The surface this nanobody covers is mostly helical and largely greasy: leucine, valine, alanine and phenylalanine side chains, edged by lysines, arginines and an occasional acid. It belongs to a HEPN domain-containing protein from Pyrobaculum, which may be shown here as a single domain. The structures are models and the effects on binding are estimates drawn from them; nothing has been tested in the laboratory. Residues are numbered sequentially along each chain, as is worth remembering with an antibody.

Target sequence: MLDGAASELLKKVSEACRDEAFYRAHRDICIAARLALLNVKGGGVKLRPSLLRLESLSDKKAASYVLREIRREVGPVTDGESLKRAAAALVYRRLAERL

Starting nanobody: QVQLVESGGGSVQAGGSLRLSCAASGSISSLNSVGWFRQAPGKEREGVAALIRVLSLTYYADSVKGRFTVSLDNAKNTVYLQMNSLKPEDTALYYCAALSNRASISVKPESMDYWGQGTQVTVSA

Computed backbone of the complex, before any changes:
Amino acid sequence: MLDGAASELLKKVSEACRDEAFYRAHRDICIAARLALLNVKGGGVKLRPSLLRLESLSDKKAASYVLREIRREVGPVTDGESLKRAAAALVYRRLAERL
Amino acid sequence: QVQLVESGGGSVQAGGSLRLSCAASGSISSLNSVGWFRQAPGKEREGVAALIRVLSLTYYADSVKGRFTVSLDNAKNTVYLQMNSLKPEDTALYYCAALSNRASISVKPESMDYWGQGTQVTVSA
Repeated sequence: MLDGAASELLKKVSEACRDEAFYRAHRDICIAARLALLNVKGGGVKLRPSLLRLESLSDKKAASYVLREIRREVGPVTDGESLKRAAAALVYRRLAERL
Repeated sequence: QVQLVESGGGSVQAGGSLRLSCAASGSISSLNSVGWFRQAPGKEREGVAALIRVLSLTYYADSVKGRFTVSLDNAKNTVYLQMNSLKPEDTALYYCAALSNRASISVKPESMDYWGQGTQVTVSA
């Protein structure tokens, strides 16, 4: 079980993800953290790969996994708050599994 | 190379407290994960508590949560484990261990780069 405020964890993860070695080792965590911190306006966000504008095959594969997990939680279209909550939960879950 | 030396182990009655120390010979700021593991007779070594420094995060095993606290004193280059409300089940050889890989966040024993020799904790009923 991880200690700490969810908001502070996401900030620290985002900071760690700026390091290329950390990013490559934890692509799914880093992509989920990016989604958790997206500044999304309005009521409907479609959970499609284009939301993240990723180029590399490894990034696209990790993004597909992350989006699939979030869709399972909130469906293929969601609001910004629900997206952030589901993405943050995925960050927690994946961190706990790596520990 | 980093060397880790534990101290503070001993015997205590159930309900008591102990504080373990882990002194590092190299700069502890170069370590990404530093923490405590334990091994009871006939059991596998398990993670107890760790500082995951790249994330400013503390990890605790479910069995010790709320009772144990891991902390760091950078000035003394030392990691501590405060163990409160000790139970006979906490009896084990306790190890300090560390991981220097900047990309790793693991607290699994097989991922650790450096190990101390261990300090015995015995909790009597």

On the target, helices supply L9, K12, V13, A16, A21, F22, A25, L95, E97 and R98, while D19, H26 and L99 lie in loops. The starting binder meets them with two loops. In CDR2, I52 touches L99, L55 sits against V13 and L95, S56 against K12, and L57 against L9. In CDR3, A103 touches A21 and makes a backbone hydrogen bond to H26, I105 reaches F22, H26 and R98, and V107 and K108 both meet L99. This design is the first incumbent. Each variant below is compared with the incumbent of its moment.

Take S106->V + K108->V, two CDR3 mutations. In the incumbent, S106 only grazes the target's R98, while K108 lies against L99. Claim: this variant is predicted to be a better binder than the incumbent. Agree or disagree?

Prediction: Disagree; it binds worse, and the incumbent stays. The variant's placement is too uncertain for new contacts to be read. Both mutations swap a polar side chain for a greasy one, which may suit this edge of the interface poorly, but the pair cannot be separated.

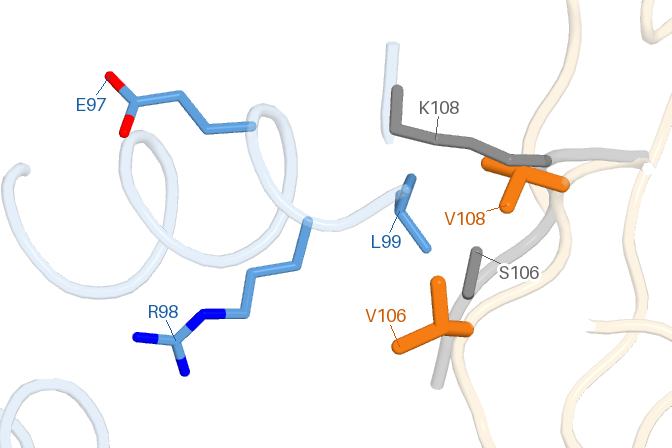
Close-up of S106->V + K108->V laid onto the earlier design's pose, with the old side chains gray, the new ones orange and target residues E97, R98 and L99 blue. In every panel, a dashed line is a polar contact in that particular model; only those that persist from model to model count as bonds in the text.

Now S56->G, in CDR2. The serine rests against the target's K12, and glycine has no side chain to put there. Could you be kind and say whether, after this mutation, the binder is expected to attach to the target better than before?

Prediction: No, about as before, so the incumbent stays. G56 has no steady contact with the target. The serine's touch on K12 probably contributes little in this design.

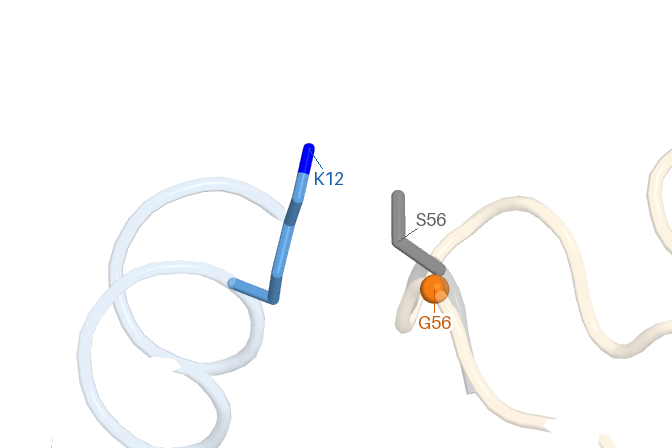
Close-up of S56->G beside target residue K12.

Next, V54->I + L57->I, both in CDR2. V54 lightly touches the target's K12, A16 and F22, while L57 sits against L9. State how this double substitution alters the predicted interaction between the binder and the target.

Prediction: The interaction is greatly enhanced, and the variant becomes the incumbent, carrying I54 and I57 forward. I54 now nestles against A16, D19 and F22, whereas I57 has only light contact with L9 and K12. Nearby, L55 gains F22 and the backbone of S56 gains a hydrogen bond to K12. The larger greasy side chain at 54 plausibly helps, though the two mutations are not tested apart.

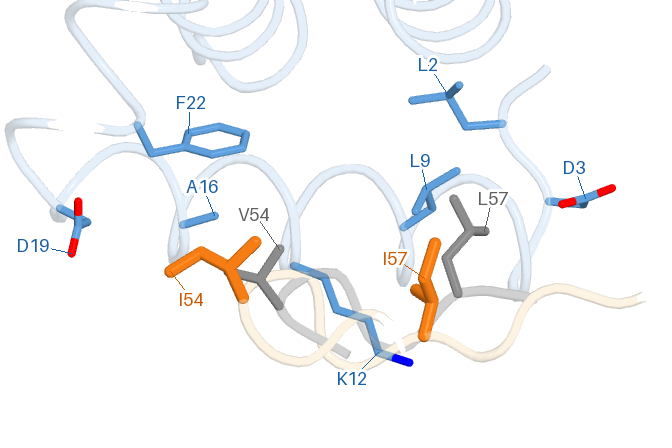
Close-up of V54->I + L57->I, with target residues L2, D3, L9, K12, A16, D19 and F22.

Consider I54->L. The isoleucine touches the target's A16, D19 and F22, and leucine has the same number of carbons, branched differently. Indicate whether this mutation raises, lowers or preserves predicted binding to the target.

Prediction: Lowers it; the incumbent keeps I54. L54 still meets A16 and F22 but loses D19, and the backbone hydrogen bond from S56 to K12 disappears. I52 settles more firmly on L99, evidently without making up the difference. Since size and greasiness hardly change, side-chain shape is the likelier cause.

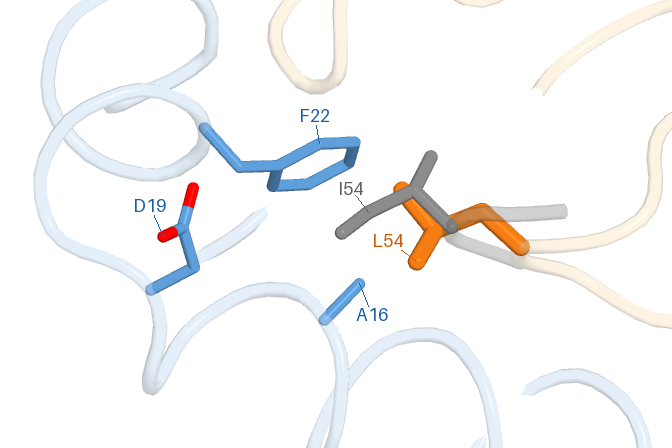
Close-up of I54->L, with target residues A16, D19 and F22.

Take I57->D + V107->K, one mutation in CDR2 and one in CDR3. I57 has light contact with the target's L9 and K12; V107 lies against L99. Does this variant bind the target less well than the incumbent, by prediction?

Prediction: Yes, far less well, so neither mutation is kept. No reliable placement emerges from which to read new contacts. Each mutation puts a charge where a greasy side chain had been, a likely cost beside L9 or L99, but the share of each is unknown.

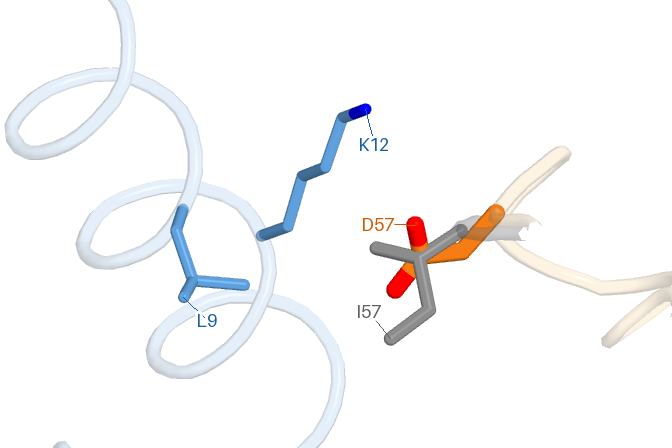
Close-up of I57->D from the double variant, laid onto the earlier design's pose, with target residues L9 and K12.

Now I54->R. The isoleucine touches A16, D19 and F22 on the target, and D19 is an acid that could pair with arginine. Tell me whether this mutation leaves the binder binding the target better or worse than the incumbent, as predicted.

Prediction: Worse; I54 stays. R54 does form a salt bridge with D19 and keeps its contact with A16, but it gives up F22. L55 also loses F22, and the backbone of S56 loses its hydrogen bond to K12. The new charge pair probably does not repay the greasy contact given up.

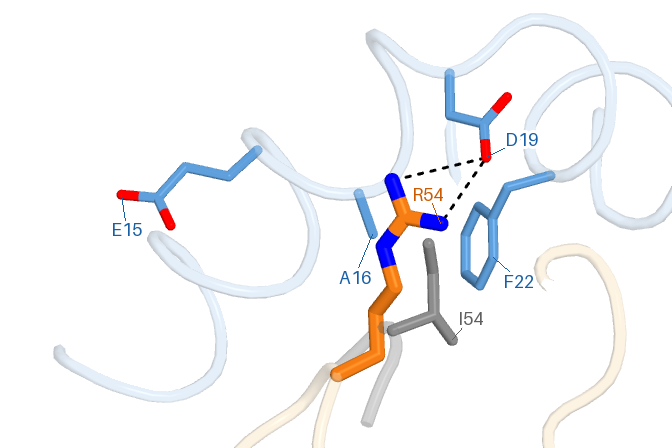
Close-up of I54->R, with target residues E15, A16, D19 and F22.

The same arginine can be paired with a second CDR2 mutation: I54->R + I57->L. I54 touches the target's A16, D19 and F22, and I57 lightly meets L9 and K12. Claim: this variant is predicted to be a better binder than the incumbent. Agree or disagree?

Prediction: Disagree; it binds worse, and the incumbent is unchanged. R54 contacts A16, D19 and F22, with a salt bridge to D19, and L57 sits more firmly on L9. Even so, L55 again loses F22 and S56 its backbone bond to K12. As with arginine alone, the charge pair seems not to offset what its neighbors lose.

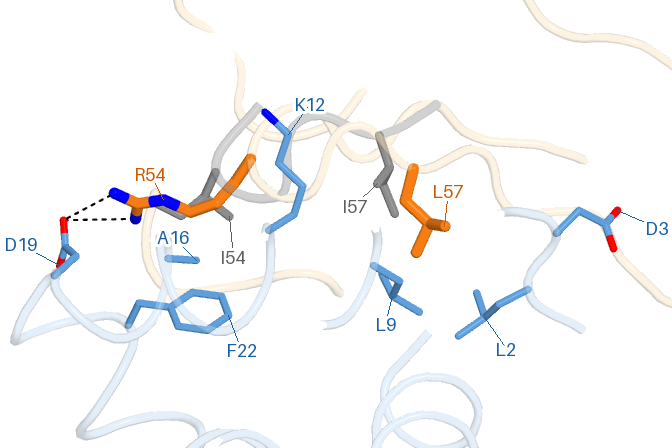
Close-up of I54->R + I57->L, with target residues L2, D3, L9, K12, A16, D19 and F22.

Consider I52->R + L55->I, again in CDR2. I52 makes slight contact with the target's L99, while L55 lies against V13 and F22. Could you be kind and say whether, after these mutations, the binder is expected to attach to the target better than before?

Prediction: No, it attaches far less well, and both original residues stay. The variant has no dependable placement, so its contacts cannot be described. A charged arginine in place of greasy I52 is a plausible cause, but the change at 55 could also contribute.

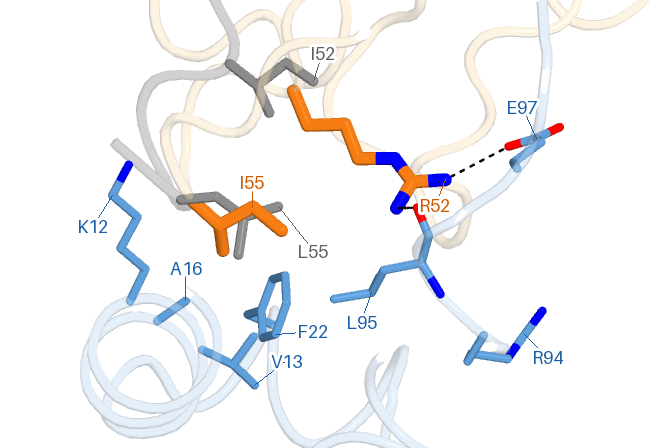
Close-up of I52->R + L55->I, with target residues K12, V13, A16, F22, R94, L95 and E97.

Next, S56->G + I105->V, in CDR2 and CDR3. S56 touches the target's K12 and makes a backbone hydrogen bond to it; I105 rests on R98. State how this double substitution alters the predicted interaction between the binder and the target.

Prediction: The interaction is diminished, so S56 and I105 remain. G56 keeps the backbone bond but has no side chain to touch K12. V105 meets F22, R98 and L99, and L55 gains L95. These contacts do not explain the decline, nor does the pair show which mutation causes it.

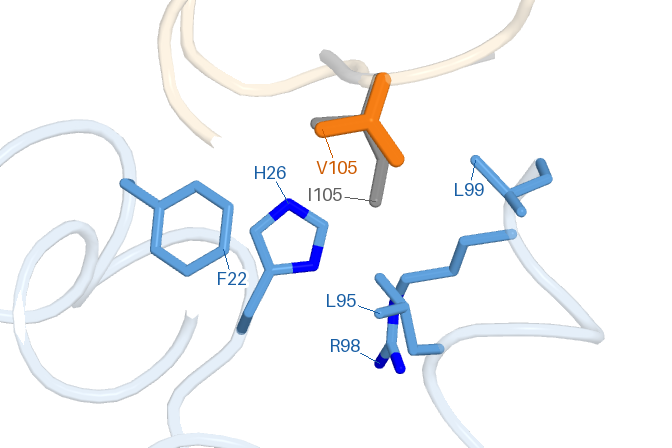
Close-up of I105->V from the double variant, with target residues F22, H26, L95, R98 and L99.

Take I52->N alone. The isoleucine has only slight contact with the target's L99, and asparagine is polar. Indicate whether this mutation raises, lowers or preserves predicted binding to the target.

Prediction: Lowers it, by a wide margin; I52 stays. The model gives no trustworthy placement to read. With a single mutation, the loss belongs to position 52 itself, where a greasy side chain is probably needed despite its modest contact.

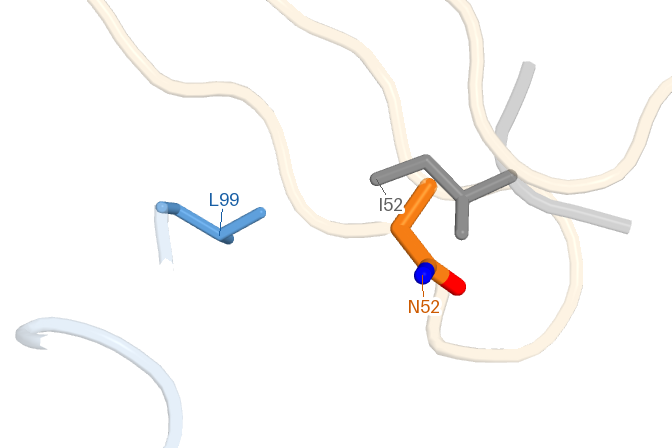
Close-up of I52->N, with target residue L99.

Now L55->F. The leucine sits against V13 and F22 on the target; phenylalanine is also greasy, but bulkier and aromatic. Does this variant bind the target less well than the incumbent, by prediction?

Prediction: Yes, far less well, and L55 is retained. Again the placement is too unsure to yield contacts. Greasiness is preserved, so the added bulk is the likelier problem.

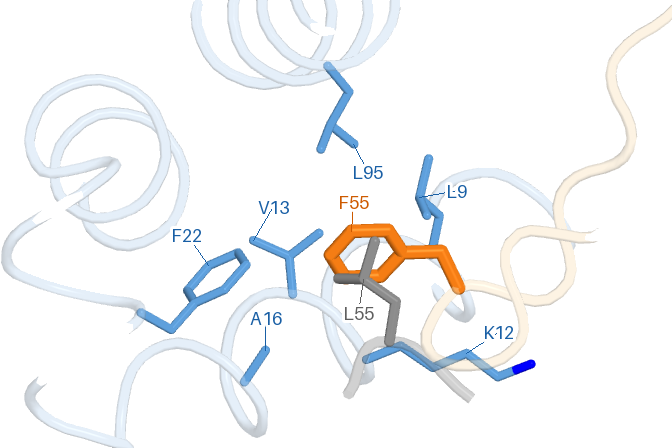
Close-up of L55->F, with target residues L9, K12, V13, A16, F22 and L95.

Consider L31->N + S56->K. L31, in CDR1, has no steady contact with the target. S56, in CDR2, touches K12 and makes a backbone hydrogen bond to it. Tell me whether this variant is predicted to bind the target better or worse than the incumbent.

Prediction: Better; it becomes the incumbent, carrying N31 and K56 forward. N31 still has no steady contact, and K56 keeps only the backbone bond to K12. The listed contacts do not account for the gain, and the two mutations are not separated.

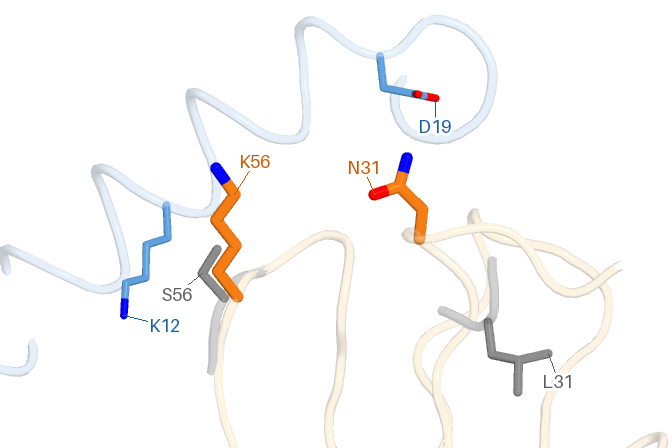
Close-up of L31->N + S56->K, with target residues K12 and D19.

Take S106->R, in CDR3. The serine makes only slight contact with the target's R98 and L99. Claim: this variant is predicted to be a better binder than the incumbent. Agree or disagree?

Prediction: Agree, it binds better, and R106 joins the incumbent. Its side chain hydrogen-bonds to the backbone of L99. Elsewhere, K56 now rests on K12 and R102 on D19. The longer, polar arginine can plausibly make a bond that the short serine does not.

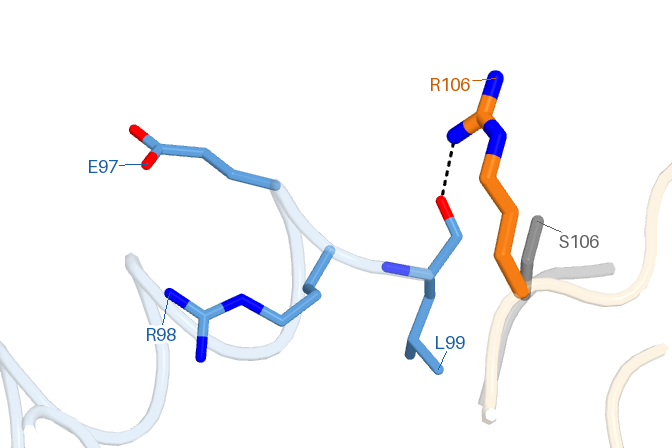
Close-up of S106->R, with target residues E97, R98 and L99.

Now Y59->L, in CDR2. The tyrosine has no steady contact with the target. Could you be kind and say whether, after this mutation, the binder is expected to attach to the target better than before?

Prediction: No, it attaches far less well, so Y59 stays. L59 does reach L99, and I57 gains L9, but K56 loses K12 and R106 loses its hydrogen bond to the backbone of L99. Y59 may matter indirectly, perhaps by supporting its neighbors in the binder.

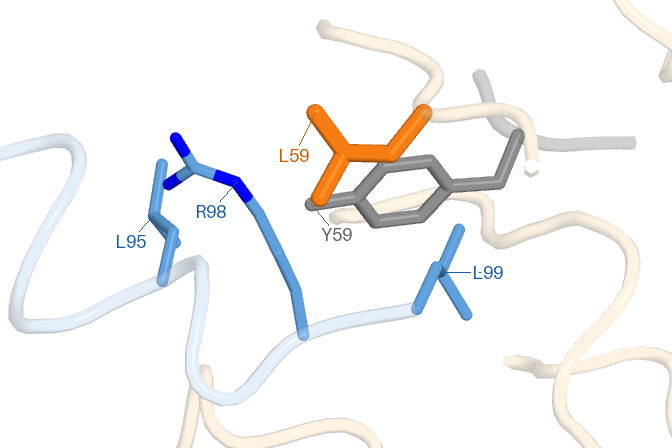
Close-up of Y59->L, with target residues L95, R98 and L99.

Consider I105->R, in CDR3. The isoleucine touches H26, R98 and L99 on the target. State how this substitution alters the predicted interaction between the binder and the target.

Prediction: The interaction is greatly diminished, and I105 is retained. No placement is firm enough to give new contacts. Putting a positive charge near the target's own R98, in place of a greasy side chain, is a likely cause.

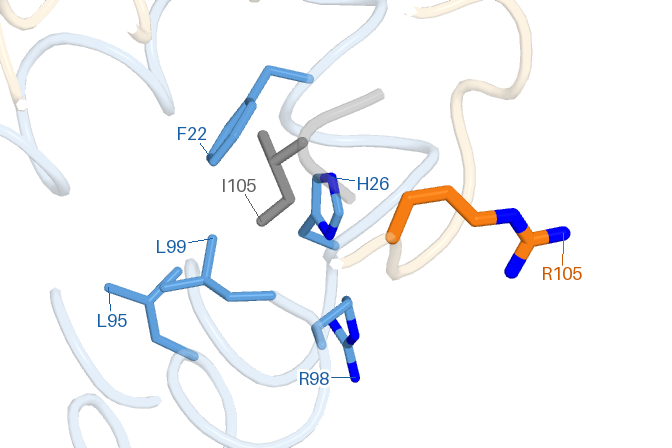
Close-up of I105->R laid onto the earlier design's pose, with target residues F22, H26, L95, R98 and L99.

Next, I52->F + K56->N, both in CDR2. I52 lightly touches the target's L99; K56 rests on K12 and makes a backbone hydrogen bond to it. Indicate whether this variant raises, lowers or preserves predicted binding to the target.

Prediction: Lowers it, by a wide margin, so neither mutation is kept. The new contacts cannot be read with confidence. Phenylalanine's extra bulk at 52 may be at fault, but the change at 56 comes with it.

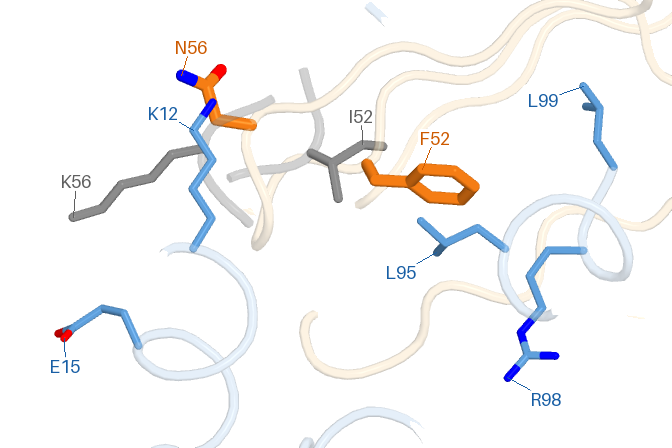
Close-up of I52->F + K56->N, with target residues K12, E15, L95, R98 and L99.

The overall best is therefore the incumbent with N31, I54, K56, I57 and R106, predicted to bind far better than the starting design.

Final nanobody: QVQLVESGGGSVQAGGSLRLSCAASGSISSNNSVGWFRQAPGKEREGVAALIRILKITYYADSVKGRFTVSLDNAKNTVYLQMNSLKPEDTALYYCAALSNRASIRVKPESMDYWGQGTQVTVSA

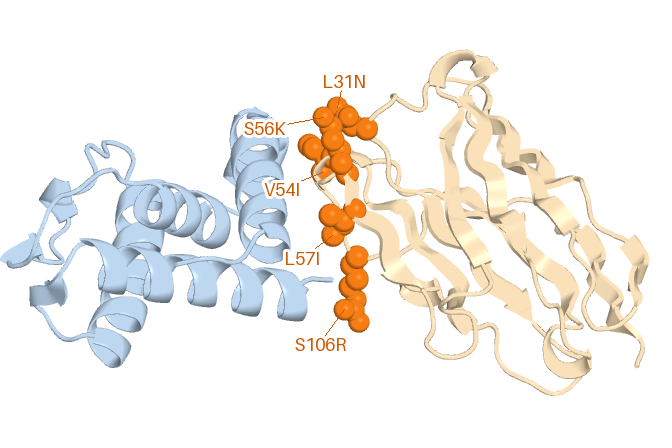
The whole final complex, with the target pale blue, the binder pale orange and the side chains that differ from the start shown as orange spheres.

What does this target want from a binder? The predictions favor a greasy CDR2 center. I54 lies against A16, D19 and F22, and both leucine and arginine do worse there. L55 covers V13, F22 and L95; phenylalanine is too costly, and isoleucine is tried only alongside another mutation. I52 should stay: asparagine alone is very damaging, and the arginine and phenylalanine variants, though each paired, fare no better.

In CDR3, I105 meets H26, R98 and L99. Arginine is strongly disfavored there, while valine's effect is clouded by its partner mutation. At 106, a long polar side chain is favored, since R106 bonds to the backbone of L99. R102 forms a salt bridge with D19, and A103 touches A21 and F22 while its backbone bonds to H26; neither position is varied here.

Position 56 looks more forgiving. Glycine is about equal to serine in the starting design, and lysine arrives in a better variant, but together with N31. Y59 deserves protection even without steady target contact. The evidence at 57, 107 and 108 comes only from paired mutations and remains unsettled. Above all, the predictions advise against trading greasy contact for charge, even when a salt bridge to D19 is the reward, and against assuming that a greasy replacement of another shape will fit.